# Mutating a nanobody against a bacterial dehydratase

The target was a putative bacterial pterin-4-alpha-carbinolamine dehydratase, possibly just one domain of it.

Target sequence: MPEAEASVRISAVPGWLLEEGGGGIRREFRFRNFADAIGFAVRVGGIAEIEGHHPDLSVGWGYCTVRFRTHAVRGLHENDFIMAAKVDRLLP

Starting nanobody: QVQLQESGGGLVQAGGSLRLSCAKSGRTDSINATGWFRQAPGKEREFVAAISLRNDYTNYADSVKGRFTILRDKGMNTAYLQMNSLEPEDTAVYYCAAFQLSPDLSKLYDFWGQGTQVTVSS

Predicted structure:
Amino acid sequence: MPEAEASVRISAVPGWLLEEGGGGIRREFRFRNFADAIGFAVRVGGIAEIEGHHPDLSVGWGYCTVRFRTHAVRGLHENDFIMAAKVDRLLP
Amino acid sequence: QVQLQESGGGLVQAGGSLRLSCAKSGRTDSINATGWFRQAPGKEREFVAAISLRNDYTNYADSVKGRFTILRDKGMNTAYLQMNSLEPEDTAVYYCAAFQLSPDLSKLYDFWGQGTQVTVSS
């Protein structure tokens, strides 16, 4: 996906950051404790398995960082932004 | 199926303020985010600000941080761009955009207004 198109698409998911060089998008989600963060990561994993499009996840006390990219295109595809929007809908 | 109408543009002196409005109509209940973009003569359209209609999280271009504020009115399907400390370099046509997910979350659509001119004189 061209960098100019990615710059427009990221506006569909405010809170997500476009990585330098257009290699991926990411967002850090914050929680009260580790249990809530790991529970969120499990729910993200469930969506990823259903959709066949998997993030990189980083979980710690009070946070879960979710990163999407599309390996087949060595960068970003529309599916990365759609997955980001689906992850956002897991929040209350 | 989403229509966008910008208003509030005009001529203002440097250091002044303007507030742009973006009224949304049609099938607005599935809009995920609203954004503002601008295009100066001879330049590509650039991002200015965006707000999530789900959780009100905001993003701003570095060039406008601290000067511009994106806001929304949940009851009126209206987004605003409050522009303070305006500079001549802010002169552009400002476009409102809305980003909509299909009901099954498989497609992402974008809709654009016709734009409103902002001119900042020195």

The site comprised a helix around target S7–A12, the following loop through P14, and a second helix spanning F81–R89. Numbering runs sequentially along each chain, not by an antibody scheme.

All structures and effects on binding here came from computation, not experiment. Each mutant was built on and compared with the baseline, the best design so far.

## 1. F99S

F99, in the binder's CDR3, packed against target V8, S11 and A12. With serine there, the modelled interface deteriorated sharply. No reliable pose emerged, perhaps because serine was too small to cover this helix face.

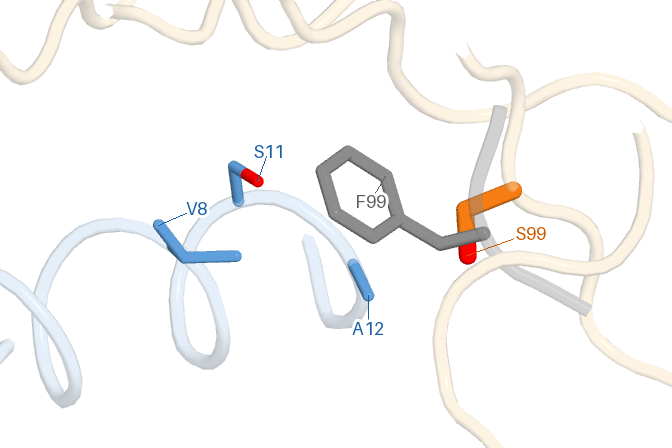
F99S by target V8, S11 and A12, with the old side chain gray, the new orange and the target blue. Here and below, any dashes link polar atoms that lie close in one sampled model; the text follows the consensus of the predictions, so the two can differ.

## 2. S52Y+N55S+Q100R

In CDR2, S52 rested on target P14 and N55 grazed target R27; Q100 in CDR3 made no consistent contact. The mutant ranked far worse. It could not be placed confidently, and crowding by tyrosine was only one possible cause.

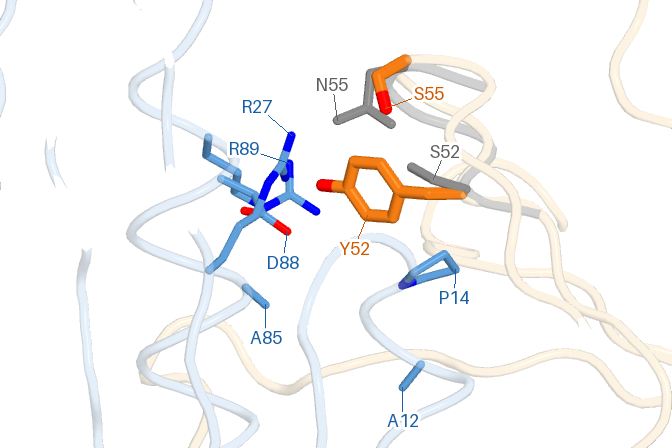
S52Y+N55S overlaid on the baseline pose, near target P14 and R27.

## 3. S52G+L101I

S52 lay against target P14, and CDR3's L101 against target A85. The modelled interface improved, making this the baseline. G52 only brushed P14, while I101 lightly touched target I82, A85 and R89. These faint contacts did not explain the gain.

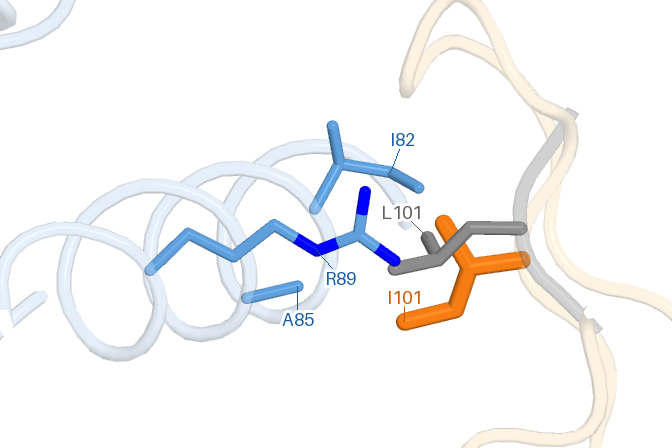
L101I beside target I82, A85 and R89.

## 4. L105D+L108W

In CDR3, L105 packed on target K86 and R89. L108 packed on target R9 and A12, its backbone hydrogen-bonding to target E78. The pair was predicted to be very harmful. The pose shifted: W108 met R9, A12 and E78, but D105 held no contact despite the basic residues nearby. Their long hydrocarbon stems may have suited leucine better.

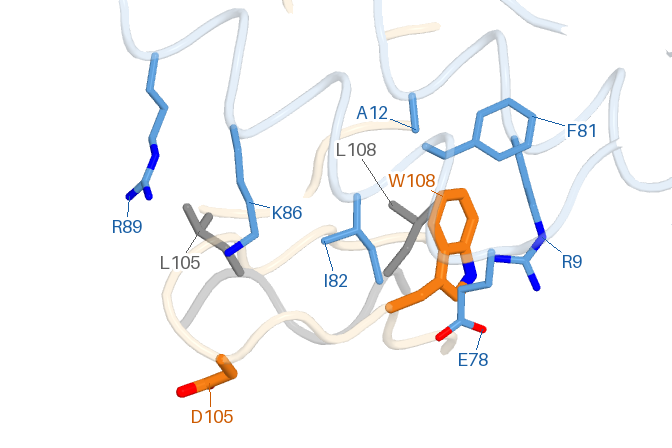
L105D+L108W with target R9, A12, E78, K86 and R89.

## 5. L108W

Here only L108, the neighbor of target R9, A12 and E78, changed. A much weaker binder was expected. No dependable pose formed, suggesting that this baseline could not readily accommodate the larger ring.

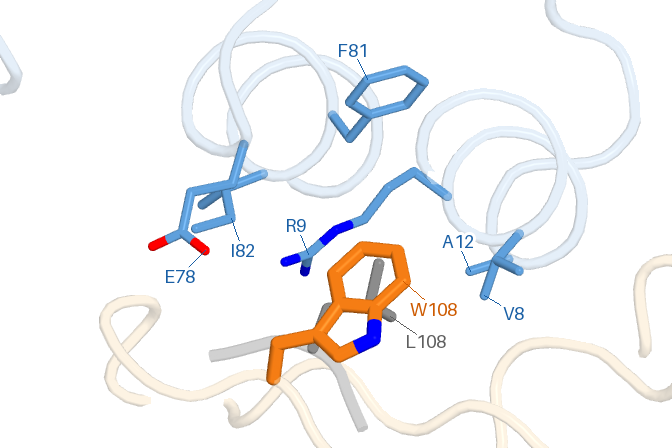
L108W among target R9, A12, E78, F81 and I82.

## 6. F99H

F99 still covered target V8, S11 and A12. Histidine ranked better and was carried forward. It packed on S11 and A12 and hydrogen-bonded to S11, probably benefiting from a flat ring that could also pair with a hydroxyl. Elsewhere, binder F37 and F47 gained packing on target S7 and S11, and binder N59 bonded to the backbone of target W16. L108 lost its A12 and E78 contacts.

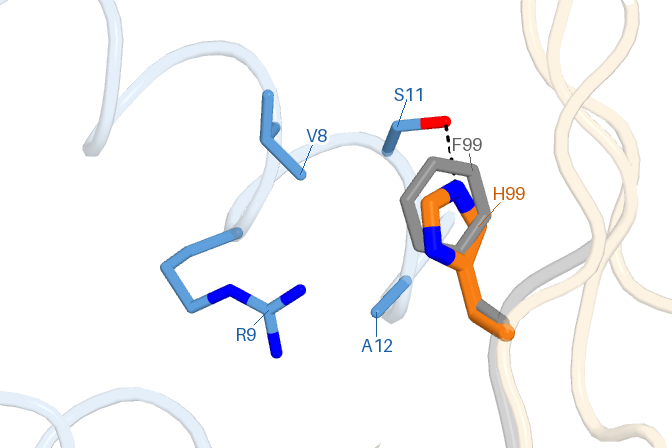
F99H beside target V8, R9, S11 and A12.

## 7. A33V+R54L

A33 in CDR1 sat against target A12 and P14, while R54 in CDR2 packed on target R89 despite their like charges. This mutant ranked far below the baseline. With no trustworthy pose, crowding at 33 could not be distinguished from the loss of arginine.

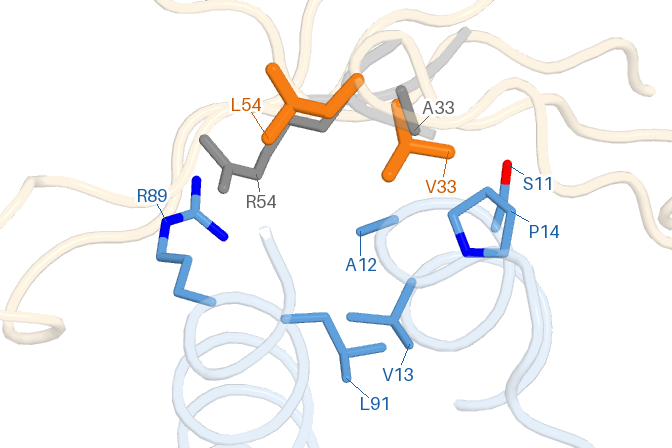
A33V+R54L overlaid on the baseline pose, near target A12, P14 and R89.

## 8. G35T+R54Y+N55L

G35 skimmed target S11, R54 leaned on target R89, and N55 grazed target P14 and R27. The modelled interface deteriorated badly. The pose was uncertain, and none of the three mutations could be singled out.

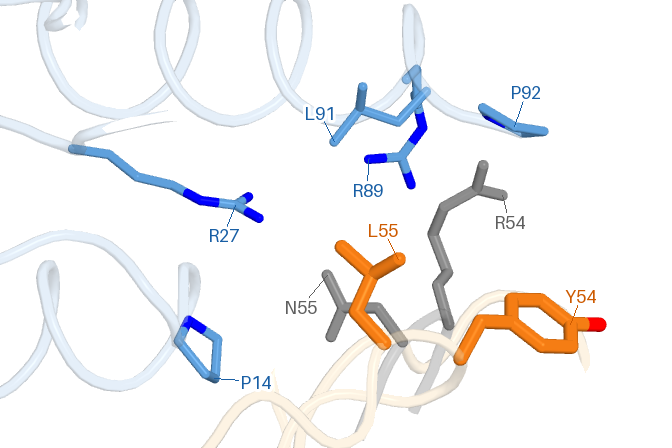
R54Y+N55L overlaid on the baseline pose, near target P14, R27 and R89.

## 9. D110F

D110 in CDR3 formed a salt bridge with target R9. Phenylalanine was predicted to be strongly harmful. It packed on target V8, R9 and A12, but binder L108 lost R9 and binder F37 lost target S7. The ring may have displaced useful packing as well as removing a favorable charge.

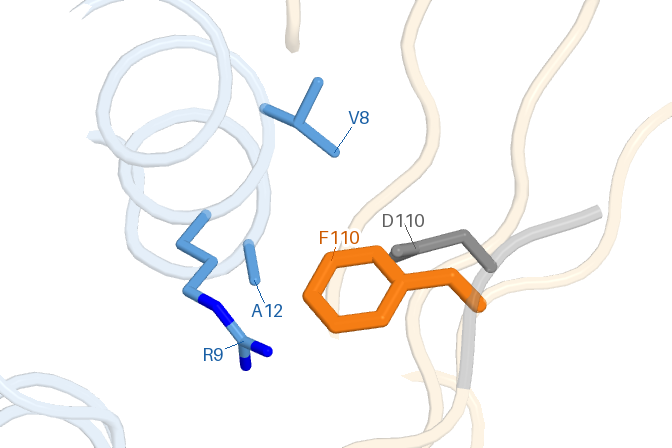
D110F beside target V8, R9 and A12.

## 10. L105G+S106G+K107P

L105 lay on target K86 and R89; S106 brushed target I82, and K107 brushed target E78 and I82. The mutant was expected to bind much more weakly. No pose was convincing. Besides removing leucine's packing, two glycines and a proline could have reshaped CDR3.

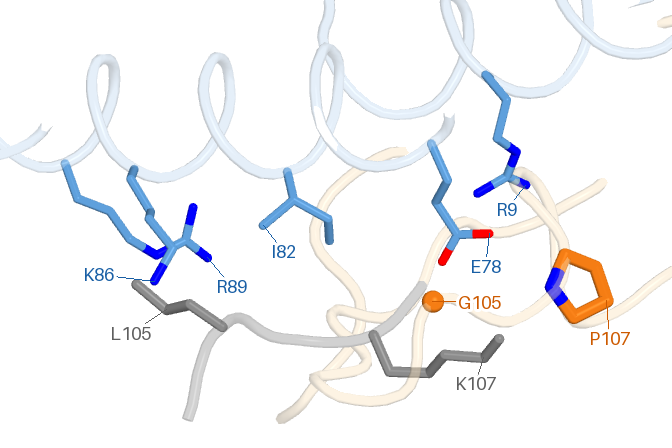
L105G+K107P overlaid on the baseline pose, near target E78, I82, K86 and R89.

## 11. A33W+G35D+Y57G

A33 contacted target A12 and P14, and G35 lightly touched target S11. Y57 in CDR2 packed on target P14 and R27, also hydrogen-bonding to R27. The combination ranked far worse. It gave no reliable pose; added bulk, added charge or lost packing might each have contributed.

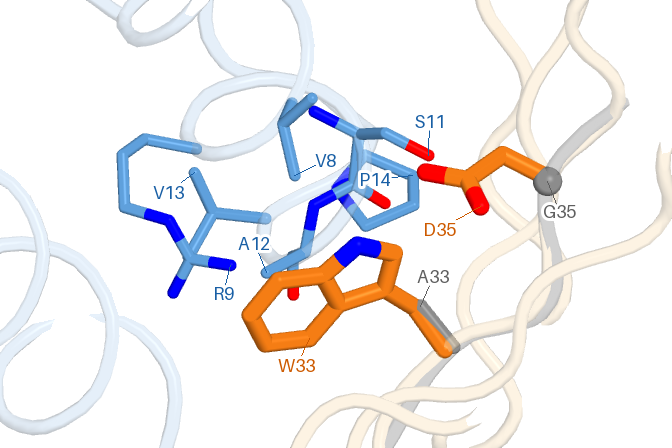
A33W+G35D overlaid on the baseline pose, near target S11, A12 and P14.

## 12. R54F

R54 remained close against target R89. Phenylalanine removed the like-charge pairing, yet the modelled interface deteriorated greatly. F54 still packed on R89, so the contacts offered little explanation. Arginine's reach and polarity may have mattered: in the starting design, it had hydrogen-bonded to the backbone of target D88, R89 and L91.

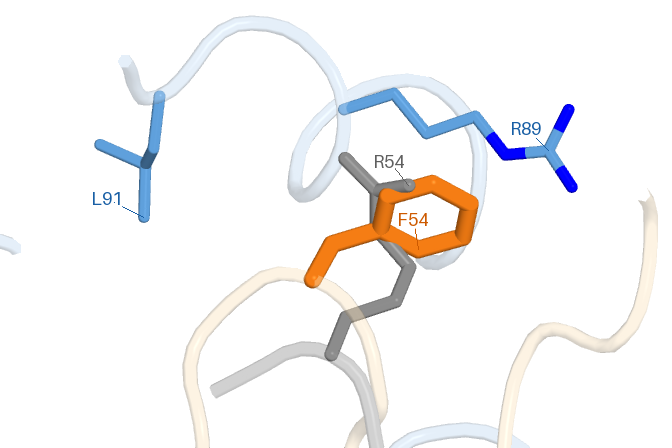
R54F beside target R89 and L91.

## 13. S106L+K107T

S106 only grazed target I82, and K107 only grazed target E78 and I82. The mutant ranked worse. L106 brushed target E51 and I82, and T107 just I82. Neither added firm packing, and losing a positive charge near E78 may have cost something.

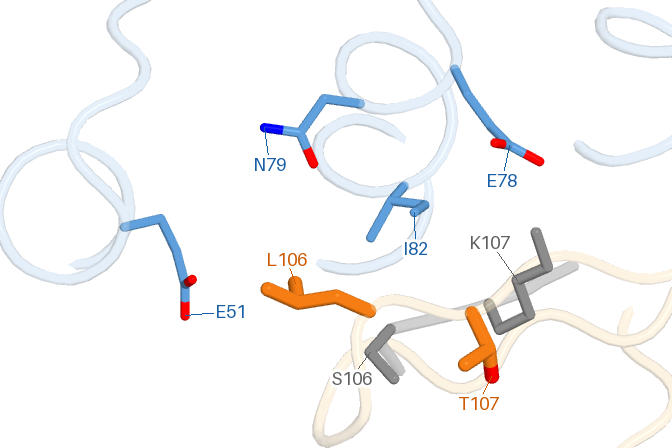
S106L+K107T near target E51, E78 and I82.

## 14. H99F+S106N+K107R

H99 packed on target S11 and A12 and hydrogen-bonded to S11, while S106 and K107 stayed at the interface's edge. A much weaker binder was predicted. F99 regained target V8, N106 bonded to target K86, and R107 remained peripheral. Despite other new contacts, the S11 bond disappeared, along with framework packing by F37 and F47 and a bond from binder N32 to target R89. This fitted a preference for histidine, though the mutant did not isolate it.

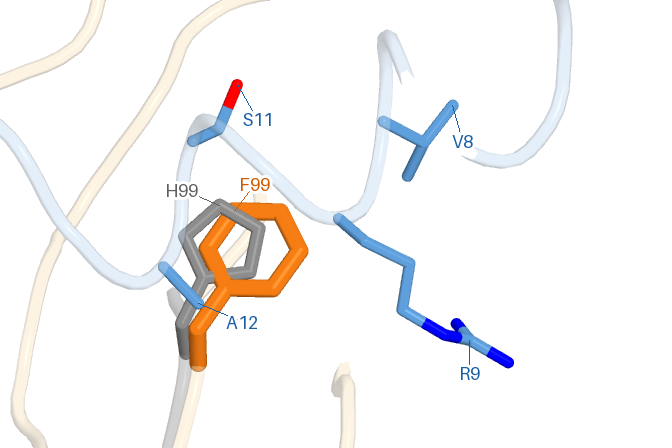
H99F beside target V8, R9, S11 and A12.

## 15. G52S+Y57I+L108W

G52 skimmed target P14, Y57 engaged target P14 and R27, and L108 packed on target R9 and I82. The modelled interface improved, and all three mutations entered the baseline. S52 and I57 packed on P14, while W108 spanned both target helices, touching R9, A12, V13, F81, I82 and A85. Binder L105 gained A85, and D110 lost its salt bridge.

Tryptophan's broad packing plausibly helped, although it had been predicted to be very harmful alone in mutant 5. H99 or the CDR2 mutations may have let it settle differently.

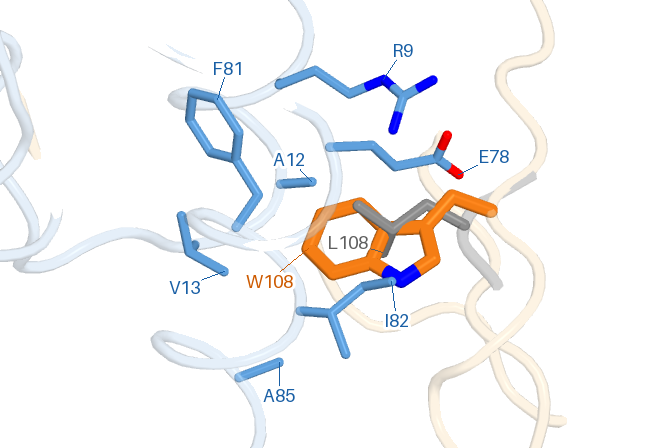
L108W among target R9, A12, V13, F81, I82 and A85.

## 16. I51V

I51 in CDR2 made only glancing contact with target P14. Valine was predicted to be harmless but no better, so the baseline stayed. V51 touched P14 just as lightly, suggesting that the missing carbon contributed little.

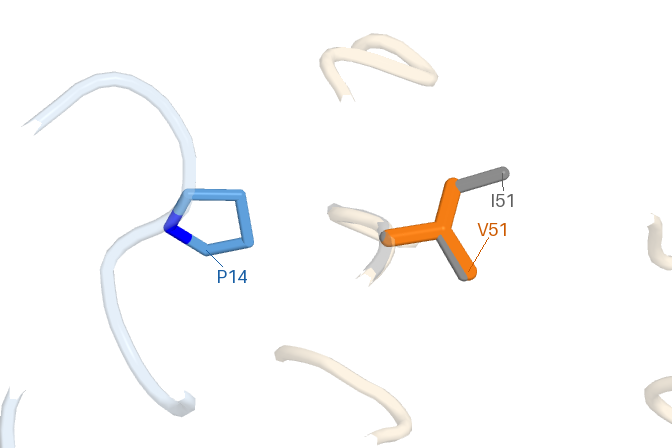
I51V beside target P14.

## What the predictions favor

Mutant 15 was the best design overall. It carried Y57I+F99H+L101I+L108W, had a confidently modelled interface and ranked far better than the start.

Final nanobody: QVQLQESGGGLVQAGGSLRLSCAKSGRTDSINATGWFRQAPGKEREFVAAISLRNDITNYADSVKGRFTILRDKGMNTAYLQMNSLEPEDTAVYYCAAHQISPDLSKWYDFWGQGTQVTVSS

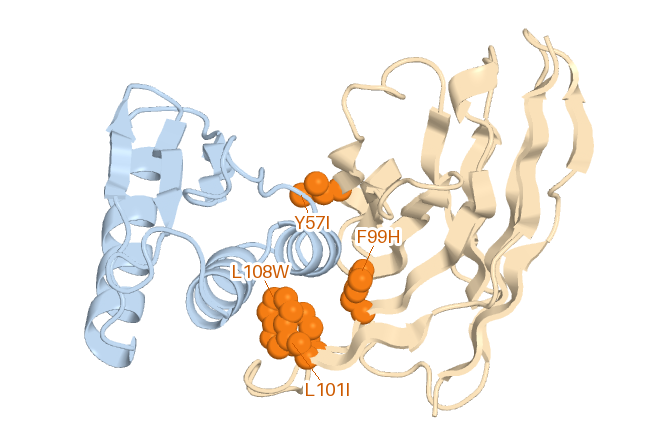
The final complex, with the target pale blue, the binder pale orange and side chains differing from the start as orange spheres.

On the first target helix, the predictions favored a polar ring at binder position 99, pairing with S11, alongside the framework aromatics F37, F47 and W112. Between the helices, they favored tryptophan at 108, but only in the later setting with H99, S52 and I57. Target P14 was flanked by binder A33, S52 and I57, with binder N59 bonding to the loop's backbone. Against target R89, the preferred design kept hydrophobic L105, long, polar R54 and a hydrogen bond from N32.

The predictions argued against serine at 99 and phenylalanine at 54 or 110. Enlarging A33 or G35, or replacing L105, also warranted caution, though these were only tried alongside other mutations.